Eighteen trials on a minibinder for a P transposase-like GTP-binding insertion domain

The target is the transposable element P transposase-like GTP-binding insertion domain-containing protein from Papilionoidea, and the sequence shown may be one domain of it.

Target sequence: MDDVNKRALSILGASVEQPYILLSNREVVTIFDTPHLLKCFRNMFLKYDIKCPTNIKSNDQFGFGVAKWSHIKEFYETDNTNPNFVFAPCLKQEHLNPNTKQKMKVKLAAQVLSHSVAAGMYAKILQGELSSEVVTTANVIANMDKLFDCVNACTPDLRRGKPFSTNMTNNTPHLTHFTLMNKFFKEMTFLGCKRVPPSQEGWIWSINGIERICSQ

Starting binder sequence: MSDENGLKAREFIRIAIKALRHIRKNDDKGNKLIKEILIQVIELFLDDIDPDNPELYKDLQELKDEVEKI

The predicted pose of the binder on its target:
């Protein structure tokens, strides 16, 4: 996410805490481009391990773990060489080791941070083919996949930057996940990154905006 | 609707049954992690509802009920 866009919205009175501006005495909720935020999250995950809560639903039981891109590469090797069954057949080298042009493709980010990859990683852990340490990475992937699905279900037109003025559908299960992910983004750290990346702040901002739309 | 998600769910059920045998034989800290993993994956498949496969939905729900008893 672009720092210039955040600064412009701040001049107009928007912030993470108040993710809207006032136009003609109406609230216009501001939500950043969530496909771009997903791509940026993937690109940060390529560079930095993530220290984060292991399980966002049961945070007291499992504490913090470390999600690693290398865990996805290990999954690929064990899944791709299994002659009996492949959980994530769409996963290719371009997902694992993208070049500069491939890092710009949101589709590749969505395919690696996907239901199939997460389910396969869990299966390999259960079979003893991956370490139990991989569970934190599998959880991050599953949670990001669900987050992106929840955003798409709640705000299909808002991804294009259009103002939102109508109530969406009943999204009570989506609201639970947004609350959990808001906390996740506040508690996670990209290890070795000196500043909170704009994309991490953009996720918190956009989740707050979506929650405001759904509560109105 | 693609049969691919149904095939993945059936393979997972097979793997999960083996894991449940380990839970029942080994009562340790690893059992809590295995239970969490099973519930996470079952919920992943249940969220991808397959209206053309009610038997698979039933099997996943029954598996979830068994895991929650542990």
């Amino acid at each position: 996410m672009d720092d210039v866009n955040k600064r412009a919205l701040s001049i107009l009175g928007a912030s993470v805490e108040q993710p809207y501006i006032l136009l003609s005495n109406r609230e216009v909720v501001t939500i950043f481009d969530t496909p771009h935020l997903l791509k940026c999250f993937r690109n940060m995950f390529l560079k930095y391990d993530i220290k984060c809560p292991t399980n966002i639903k049961s945070n007291d039981q499992f504490g913090f773990g470390v999600a690693k891109w290398s865990h996805i590469k290990e999954f690929y090797e064990t899944d791709n060489t299994n002659p009996n069954f492949v959980f994530a057949p769409c996963l290719k080298q371009e997902h694992l080791n993208p070049n500069t042009k491939q890092k710009m493709k949101v589709k590749l980010a969505a395919q690696v941070l996907s239901h199939s990859v997460a389910a396969g990683m869990y299966a390999k852990i259960l079979q003893g083919e991956l370490s139990s340490e991989v569970v934190t990475t599998a959880n991050v992937i599953a949670n990001m996949d669900k987050l992106f699905d929840c955003v798409n279900a709640c705000t299909p037109d808002l991804r294009r930057g259009k103002p939102f003025s109508t109530n969406m559908t009943n999204n009570t299960p989506h609201l639970t996940h947004f609350t959990l992910m808001n906390k996740f983004f506040k508690e996670m750290t990209f290890l070795g990154c000196k500043r909170v990346p704009p994309s991490q702040e953009g996720w918190i901002w956009s989740i707050n905006g979506i929650e405001r739309i759904c509560s109105q | 609707m693609s049969d691919e998600n149904g095939l993945k769910a059936r393979e997972f059920i097979r793997i999960a049954i083996k894991a449940l045998r380990h839970i029942r034989k080994n009562d340790d800290k690893g059992n809590k992690l295995i239970k969490e993993i099973l519930i996470q994956v079952i919920e992943l498949f249940l969220d991808d509802i397959d209206p053309d496969n009610p038997e698979l939905y039933k099997d996943l729900q029954e598996l979830k009920d068994e895991v929650e008893k542990i």

Every structure and every change in binding described here is a computer prediction; none has been measured.

Trial 1 takes the starting design as the template, the version that each set of mutations is compared with and that a better variant replaces. Three mutations go in together: K8A in the binder's helix 1, and L38M and V41I in its helix 2. Lys8 packs on the target's Phe85 and Phe87, and its side chain hydrogen-bonds to the backbone of Phe87 and to Ser116. Leu38 lies on the target's Leu126, and Val41 on its Tyr122. Does the trio help?
Result: Computed binding goes up, and all three mutations enter the template. Ala8 keeps both phenylalanine contacts but gives up the hydrogen bonds, Met38 stays on Leu126, and Ile41 reaches Ala119 as well as Tyr122. The larger Ile41 may add greasy contact, though the trio can't be separated.

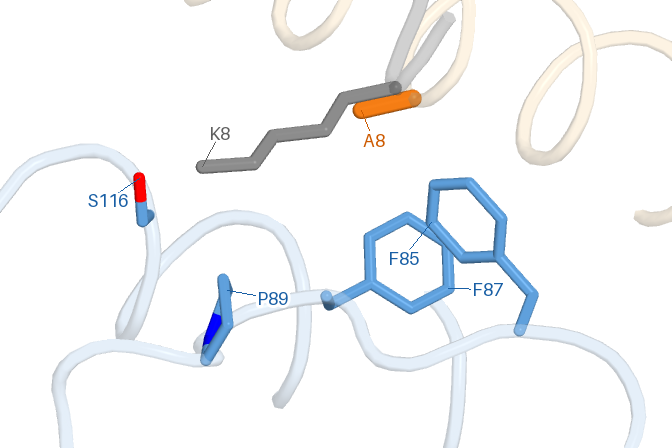
K8A, with the old side chain in gray, the new one in orange and the target's Phe85, Phe87, Pro89 and Ser116 in blue. These views use one predicted model apiece and draw its polar contacts as dashes; the text follows the consensus of the predictions, so the two can differ.

Trial 2 changes three helix 2 positions: I41R, E43V and D48E. In the template, Ile41 packs on the target's Ala119 and Tyr122, Glu43 forms a salt bridge with its Lys57, and Asp48 hydrogen-bonds to its His115. Can the interface take all three?
Result: The predicted effect is strongly negative, and the template stays. The variant has no reliable modelled pose, so its new contacts can't be read. A likely problem is the charged Arg41 replacing a greasy residue, while Val43 can't keep a salt bridge.

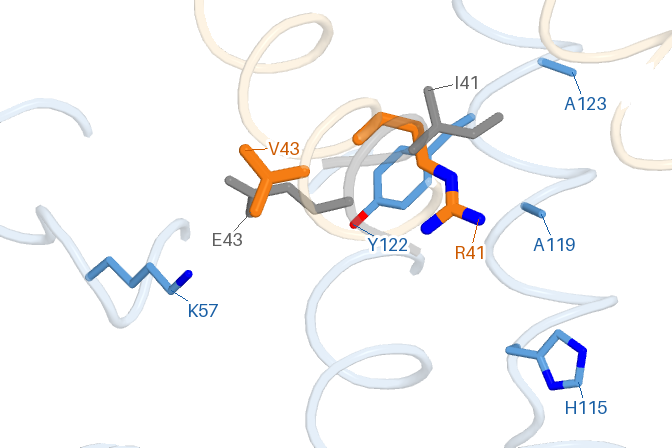
I41R and E43V, with the target's Lys57, His115, Ala119, Tyr122 and Ala123.

Trial 3 combines I15K and A19I in helix 1 with D48V in helix 2. Ile15 packs on the target's Phe87 and Gln127, Ala19 only grazes its Leu126, and Asp48 hydrogen-bonds to its His115. What do a new charge and two greasier side chains do?
Result: Predicted affinity is far lower, and the template is unchanged. Again the model offers no dependable pose. Lys15 probably puts a charge where a greasy side chain was buried, but the other two mutations may share the blame.

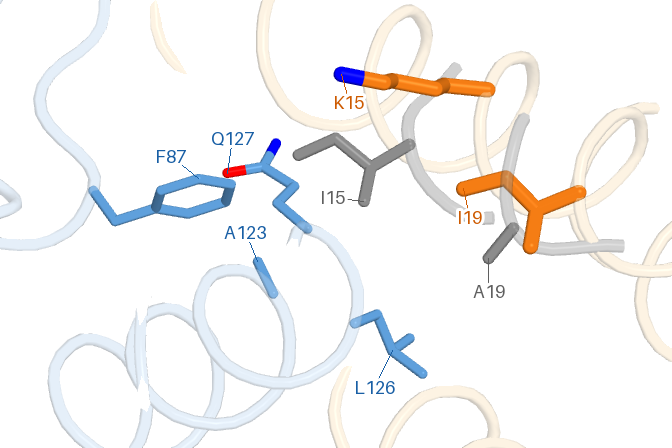
I15K and A19I, with the target's Phe87, Ala123, Leu126 and Gln127.

Trial 4 joins E11K in helix 1 to I34V and L44F in helix 2. Glu11 packs on the target's Phe85 and Phe87, and Ile34 has only marginal contact with Leu126. Leu44 packs on His115, Ala118, Ala119, Tyr122 and Ala142, and its backbone hydrogen-bonds to His115. Is a bigger, aromatic residue 44 welcome in this company?
Result: The trio is predicted to weaken binding greatly, so it is dropped. Lys11 gains a hydrogen bond to the backbone of the target's Val86, and Phe44 keeps its packing but loses the backbone bond. Elsewhere, the binder's Ala8 comes off both phenylalanines and Ile37 leaves Tyr122. The bulk of Phe44 may have shifted the helices, though no single mutation can be blamed.

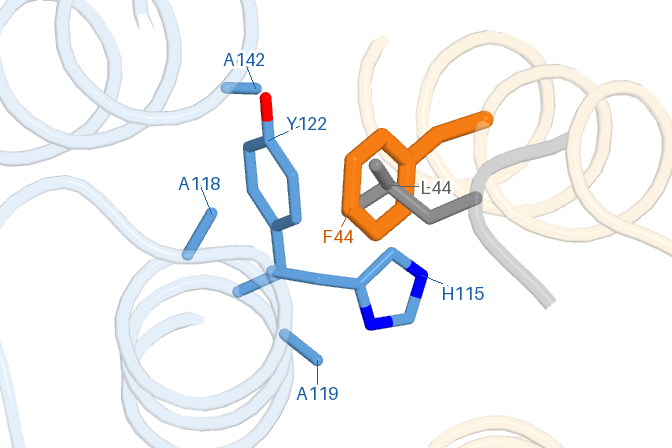
L44F, with the target's His115, Ala118, Ala119, Tyr122 and Ala142.

Trial 5 is a single mutation, F12P, in the middle of helix 1. Phe12 packs on the target's Leu126. What happens when proline takes its place?
Result: Computed binding falls sharply, and Phe12 stays. Pro12 touches the target's Phe87 and Ala119 instead, while the binder's Ala8, Met38 and Phe45 each lose a contact. Proline fits poorly inside a helix, which probably disturbs more than its own position.

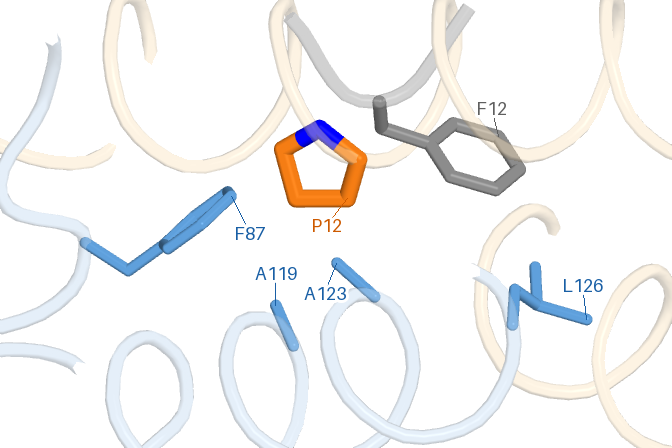
F12P, with the target's Phe87, Ala119, Ala123 and Leu126.

Trial 6 returns to position 44 in helix 2 with L44I alone. Leu44 still has the five packing partners and the backbone hydrogen bond to His115 listed in trial 4. Does moving one branch of the side chain matter?
Result: The predicted effect is positive, and L44I joins the template. Yet Ile44 packs on only His115, Ala119 and Tyr122, and the backbone hydrogen bond is gone. Small gains appear nearby, with the binder's Lys32 on Phe62 and Asp48 packing on His115, but the contacts don't really explain the improvement.

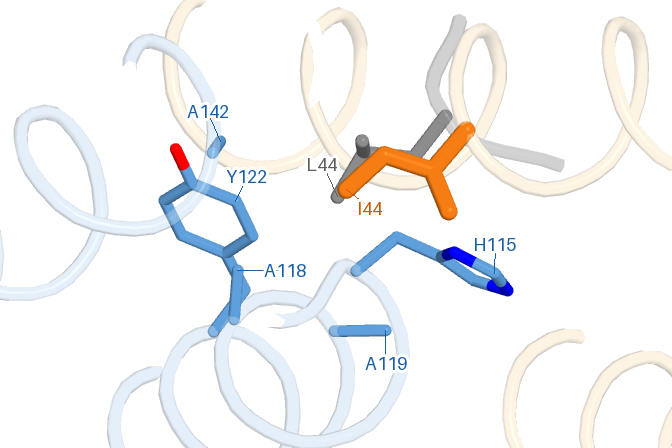
L44I, with the target's His115, Ala118, Ala119, Tyr122 and Ala142.

Trial 7 tests I15V alone in helix 1. Ile15 packs on the target's Phe87 and Gln127. Is a slightly shorter greasy side chain good enough?
Result: No; predicted affinity is much lower, and the template keeps Ile15. Val15 holds Gln127 and meets Leu126 but no longer reaches Phe87, and the binder's Ile44 loses Ala119. The missing carbon probably leaves the space by Phe87 poorly filled.

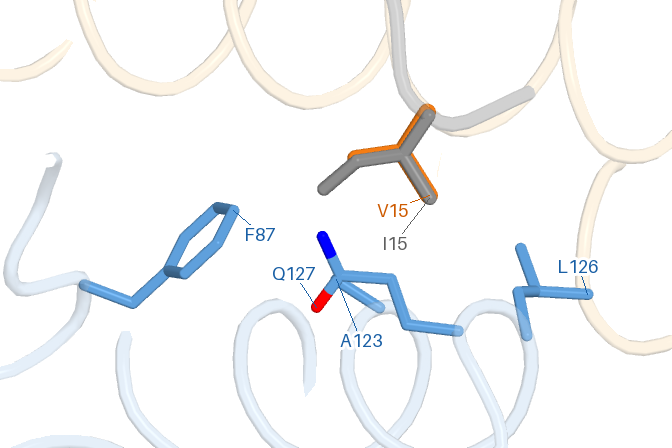
I15V, with the target's Phe87, Ala123, Leu126 and Gln127.

Trial 8 makes one mutation in helix 2, I34M. Ile34 has only slight contact with the target's Leu126. Does a longer, flexible side chain gain anything?
Result: Predicted binding is about the same, so the template stays as it is. Met34 does pack on Leu126, but the binder's Ile41 loses its contact with Ala119. One may offset the other.

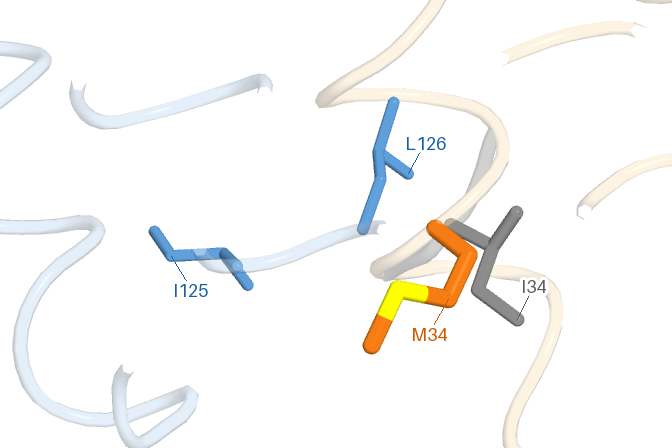
I34M, with the target's Ile125 and Leu126.

Trial 9 combines L7F in helix 1 with K32F and E36V in helix 2. Leu7 packs on the target's Phe85, Lys32 on its Gln61 and Phe62, and Glu36 packs on Phe62 while hydrogen-bonding to Asn55. Would a greasier edge bind better?
Result: The trio is predicted to weaken binding by a wide margin and is not kept. Phe7 has little left of the Phe85 contact, Phe32 touches the same two residues as Lys32 did, and Val36 keeps Phe62 only. Losing the polar link to Asn55 is a plausible cost, but the mutations aren't tested apart.

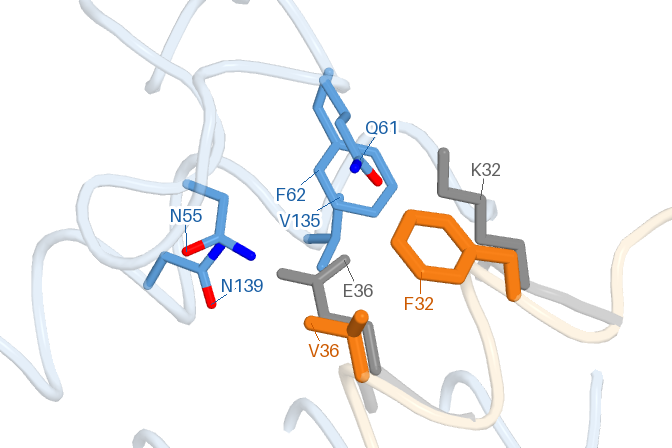
E36V and K32F, with the target's Asn55, Gln61, Phe62, Val135 and Asn139.

Trial 10 pairs F12L in helix 1 with E36Y in helix 2. Phe12 lightly touches the target's Phe87 and Leu126 in this template, and Glu36 has the contacts described in trial 9. Can a large aromatic at 36 make up for a smaller residue 12?
Result: Computed binding drops steeply, and neither mutation is carried forward. This happens even though Tyr36 packs on Asn55, Phe62, Val135 and Asn139 and hydrogen-bonds to Asn139, while Leu12 touches Phe87, Ala119 and Ala123. The binder's Ala8, Met38 and Ile41 each lose a contact, so local gains may have cost the fit elsewhere.

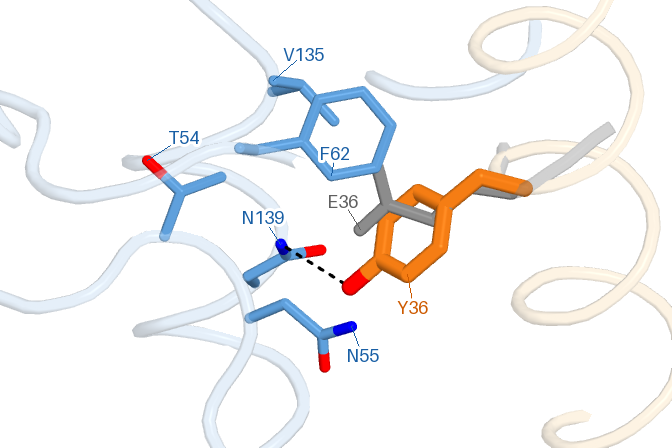
E36Y, with the target's Thr54, Asn55, Phe62, Val135 and Asn139.

Trial 11 changes one residue in helix 2, M38S. Met38 packs on the target's Leu126. Does a small polar side chain serve there?
Result: The predicted effect is negative, and Met38 remains. Ser38 hardly reaches Leu126; the binder's Ile34 moves onto that leucine, but Lys32 and Ile41 lose contacts. Serine is probably too short and too polar to cover a greasy leucine.

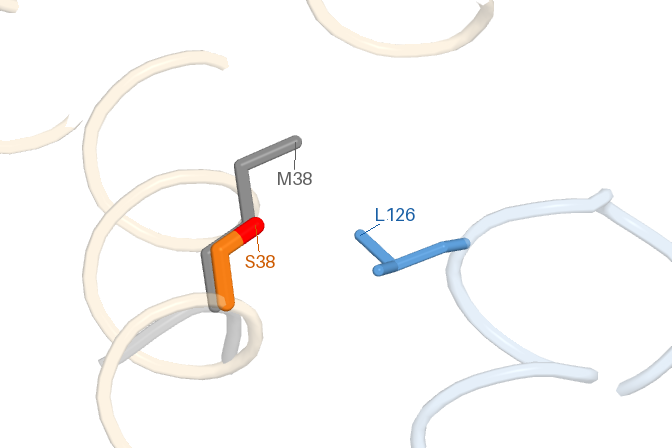
M38S, with the target's Leu126.

Trial 12 sets F12Y in helix 1 beside I37V and E43Q in helix 2. Phe12 has light contact with the target's Phe87 and Leu126, Ile37 packs on Tyr122, Leu126 and Val135, and Glu43 has no lasting contact in this template. Are these three mild swaps harmless?
Result: Far from it: predicted affinity is much lower, and the template stands. Tyr12 gains contacts with Phe87, Ala119, Gly120 and Ala123, but Val37 loses Val135, and the binder's Leu7 and Ala8 come away from the phenylalanines. The shorter Val37 may fill its site less well, though its share of the loss is unknown.

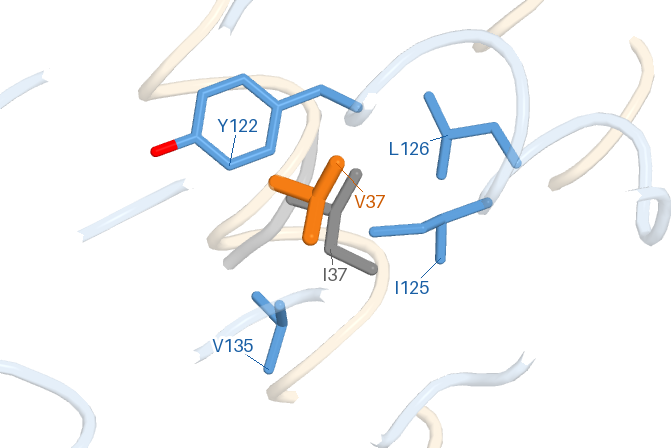
I37V, with the target's Tyr122, Ile125, Leu126 and Val135.

Trial 13 pairs two helix 2 mutations, Q40N and D48E. Gln40 packs on the target's Tyr122, while Asp48 hydrogen-bonds to His115 and packs on it. What does shortening one side chain and lengthening the other do?
Result: Together they are predicted to strengthen binding, and both enter the template. Asn40 stays on Tyr122 and now hydrogen-bonds to it and to Asn139. Glu48 keeps only packing on His115 and sits near the like-charged Asp145 and Asp149, while the binder's Asn5 picks up a hydrogen bond to His115. The new polar bonds at 40 are the likelier source of the gain, but the pair isn't split.

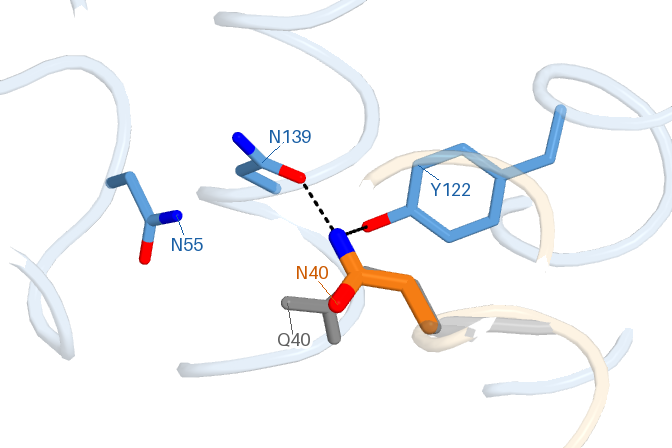
Q40N, with the target's Asn55, Tyr122 and Asn139.

Trial 14 puts I15H in helix 1 together with I44K in helix 2. Ile15 packs on the target's Phe87 and Gln127, and Ile44 on His115, Ala119 and Tyr122. Can polar side chains replace two greasy ones?
Result: Computed binding goes down by a large amount, and both isoleucines stay. No trustworthy pose comes out, so there are no new contacts to compare. Polar groups probably pay a high price for burial here.

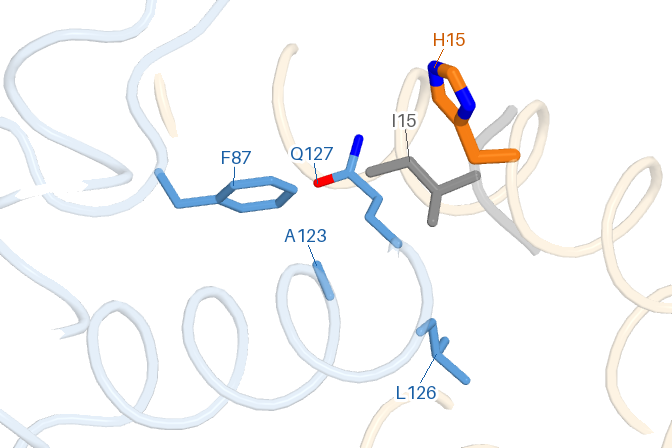
I15H, with the variant laid onto the earlier design's pose and the target's Phe87, Ala123, Leu126 and Gln127.

Trial 15 combines F12L in helix 1 with K32Y and I34V in helix 2. Phe12 packs on the target's Leu126, Lys32 barely meets Phe62, and Ile34 barely meets Leu126. Does an aromatic at 32 pay for trimming the other two?
Result: The trio is predicted to weaken binding, and the template is kept. Tyr32 does settle on Gln61 and Phe62, but Leu12 has no lasting target contact and Val34 is as marginal as Ile34 was. Leucine's smaller size may explain the loss at 12.

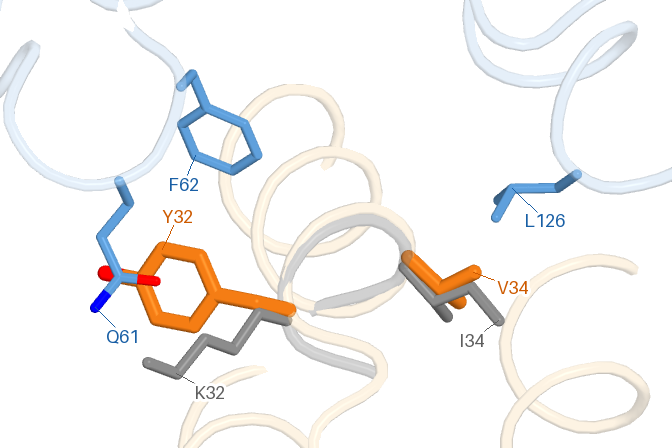
K32Y and I34V, with the target's Gln61, Phe62 and Leu126.

Trial 16 brings in A8I in helix 1 with N40H and E48F in helix 2. Ala8 packs on the target's Phe85 and Phe87, Asn40 hydrogen-bonds to Tyr122 and Asn139, and Glu48 packs on His115 near two aspartates. Do three larger side chains fit?
Result: The predicted effect is heavily negative, and none is kept. Ile8 loses Phe85, His40 keeps Tyr122 but not Asn139, and Phe48 packs on His115 and Asp149. The binder's Ile44 also leaves Ala119 and Tyr122. The added bulk may push the helices out of place, with no way to say which mutation matters most.

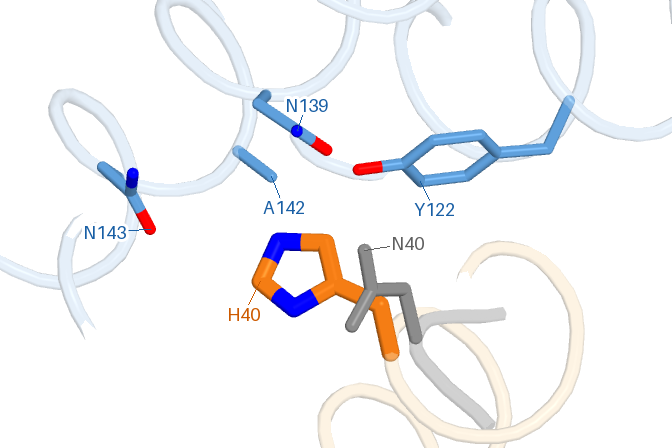
N40H, with the target's Tyr122, Asn139, Ala142 and Asn143.

Trial 17 is I34R alone in helix 2. Ile34 just brushes the target's Leu126. Does a long, charged side chain do harm here?
Result: Predicted affinity is essentially unchanged, so the template stays. Arg34 lies along Leu126, and the binder's Ile15 gains that leucine while Phe12 loses it. With so little contact to begin with, this position probably has room for a charge.

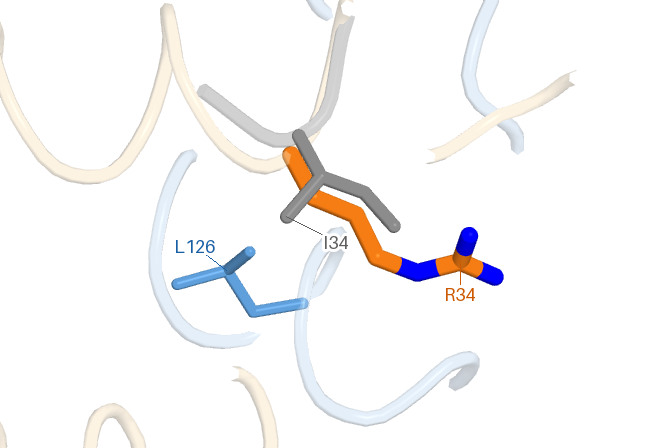
I34R, with the target's Leu126.

Trial 18 joins F12Q in helix 1 to E48D in helix 2. Phe12 packs on the target's Leu126, and Glu48 packs on His115 close to Asp145 and Asp149. Does restoring Asp48 help when Phe12 turns polar?
Result: Computed binding falls a long way, and the template survives. Asp48 regains its hydrogen bond to His115, but Gln12 touches Phe87 instead of Leu126, and the binder's Asn5 and Ala8 each lose a contact. Polar Gln12 is a likely weak point, though the two mutations are not separated.

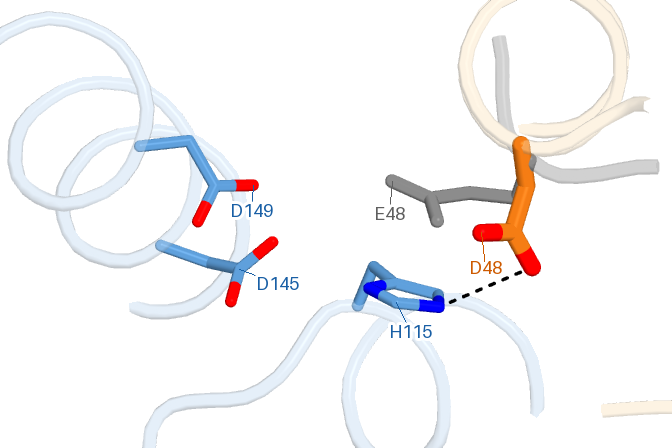
E48D, with the target's His115, Asp145 and Asp149.

The best design overall is therefore the template set in trial 13, which carries K8A, L38M, Q40N, V41I, L44I and D48E. Its predicted affinity is far higher than that of the starting design.

Final binder sequence: MSDENGLAAREFIRIAIKALRHIRKNDDKGNKLIKEIMINIIEIFLDEIDPDNPELYKDLQELKDEVEKI

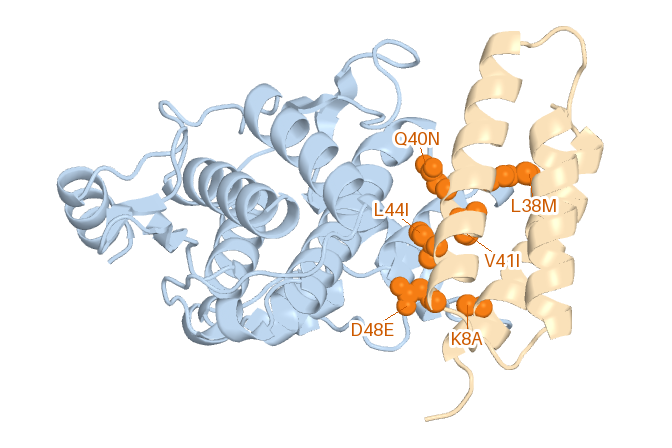
The whole final complex, with the target in pale blue, the binder in pale orange and the side chains that differ from the start as orange spheres.

What this target wants, as far as the predictions go, is a greasy two-helix face laid against its Phe85, Phe87, Ala119, Tyr122 and Leu126. In helix 1, position 15 favors isoleucine: even valine alone costs a great deal, and the variants with lysine or histidine there also fail. Phenylalanine is favored at 12, where every replacement tried loses, although only proline is tested alone. Alanine at 8 suits the two target phenylalanines, and the one attempt at something larger loses in mixed company.

In helix 2, position 44 favors isoleucine over leucine, a result that stands on its own; phenylalanine and lysine appear there only in losing combinations. Position 38 needs a greasy side chain such as methionine, since serine alone weakens predicted binding. Isoleucine at 41 belongs to a winning trio, and arginine there to a losing one. Asparagine at 40 can bond to the target's Tyr122 and Asn139, and is favored along with glutamate at 48, whose own part stays unclear. Glutamate at 36 can bond to Asn55, and both variants that replace it lose. Position 34 is forgiving, taking methionine or arginine without a clear change.

The predictions advise against charge or polarity at the buried greasy positions, proline within helix 1, and extra bulk where the helices already fit closely. They also warn that a new contact is no promise of a gain: several variants add contacts and still lose.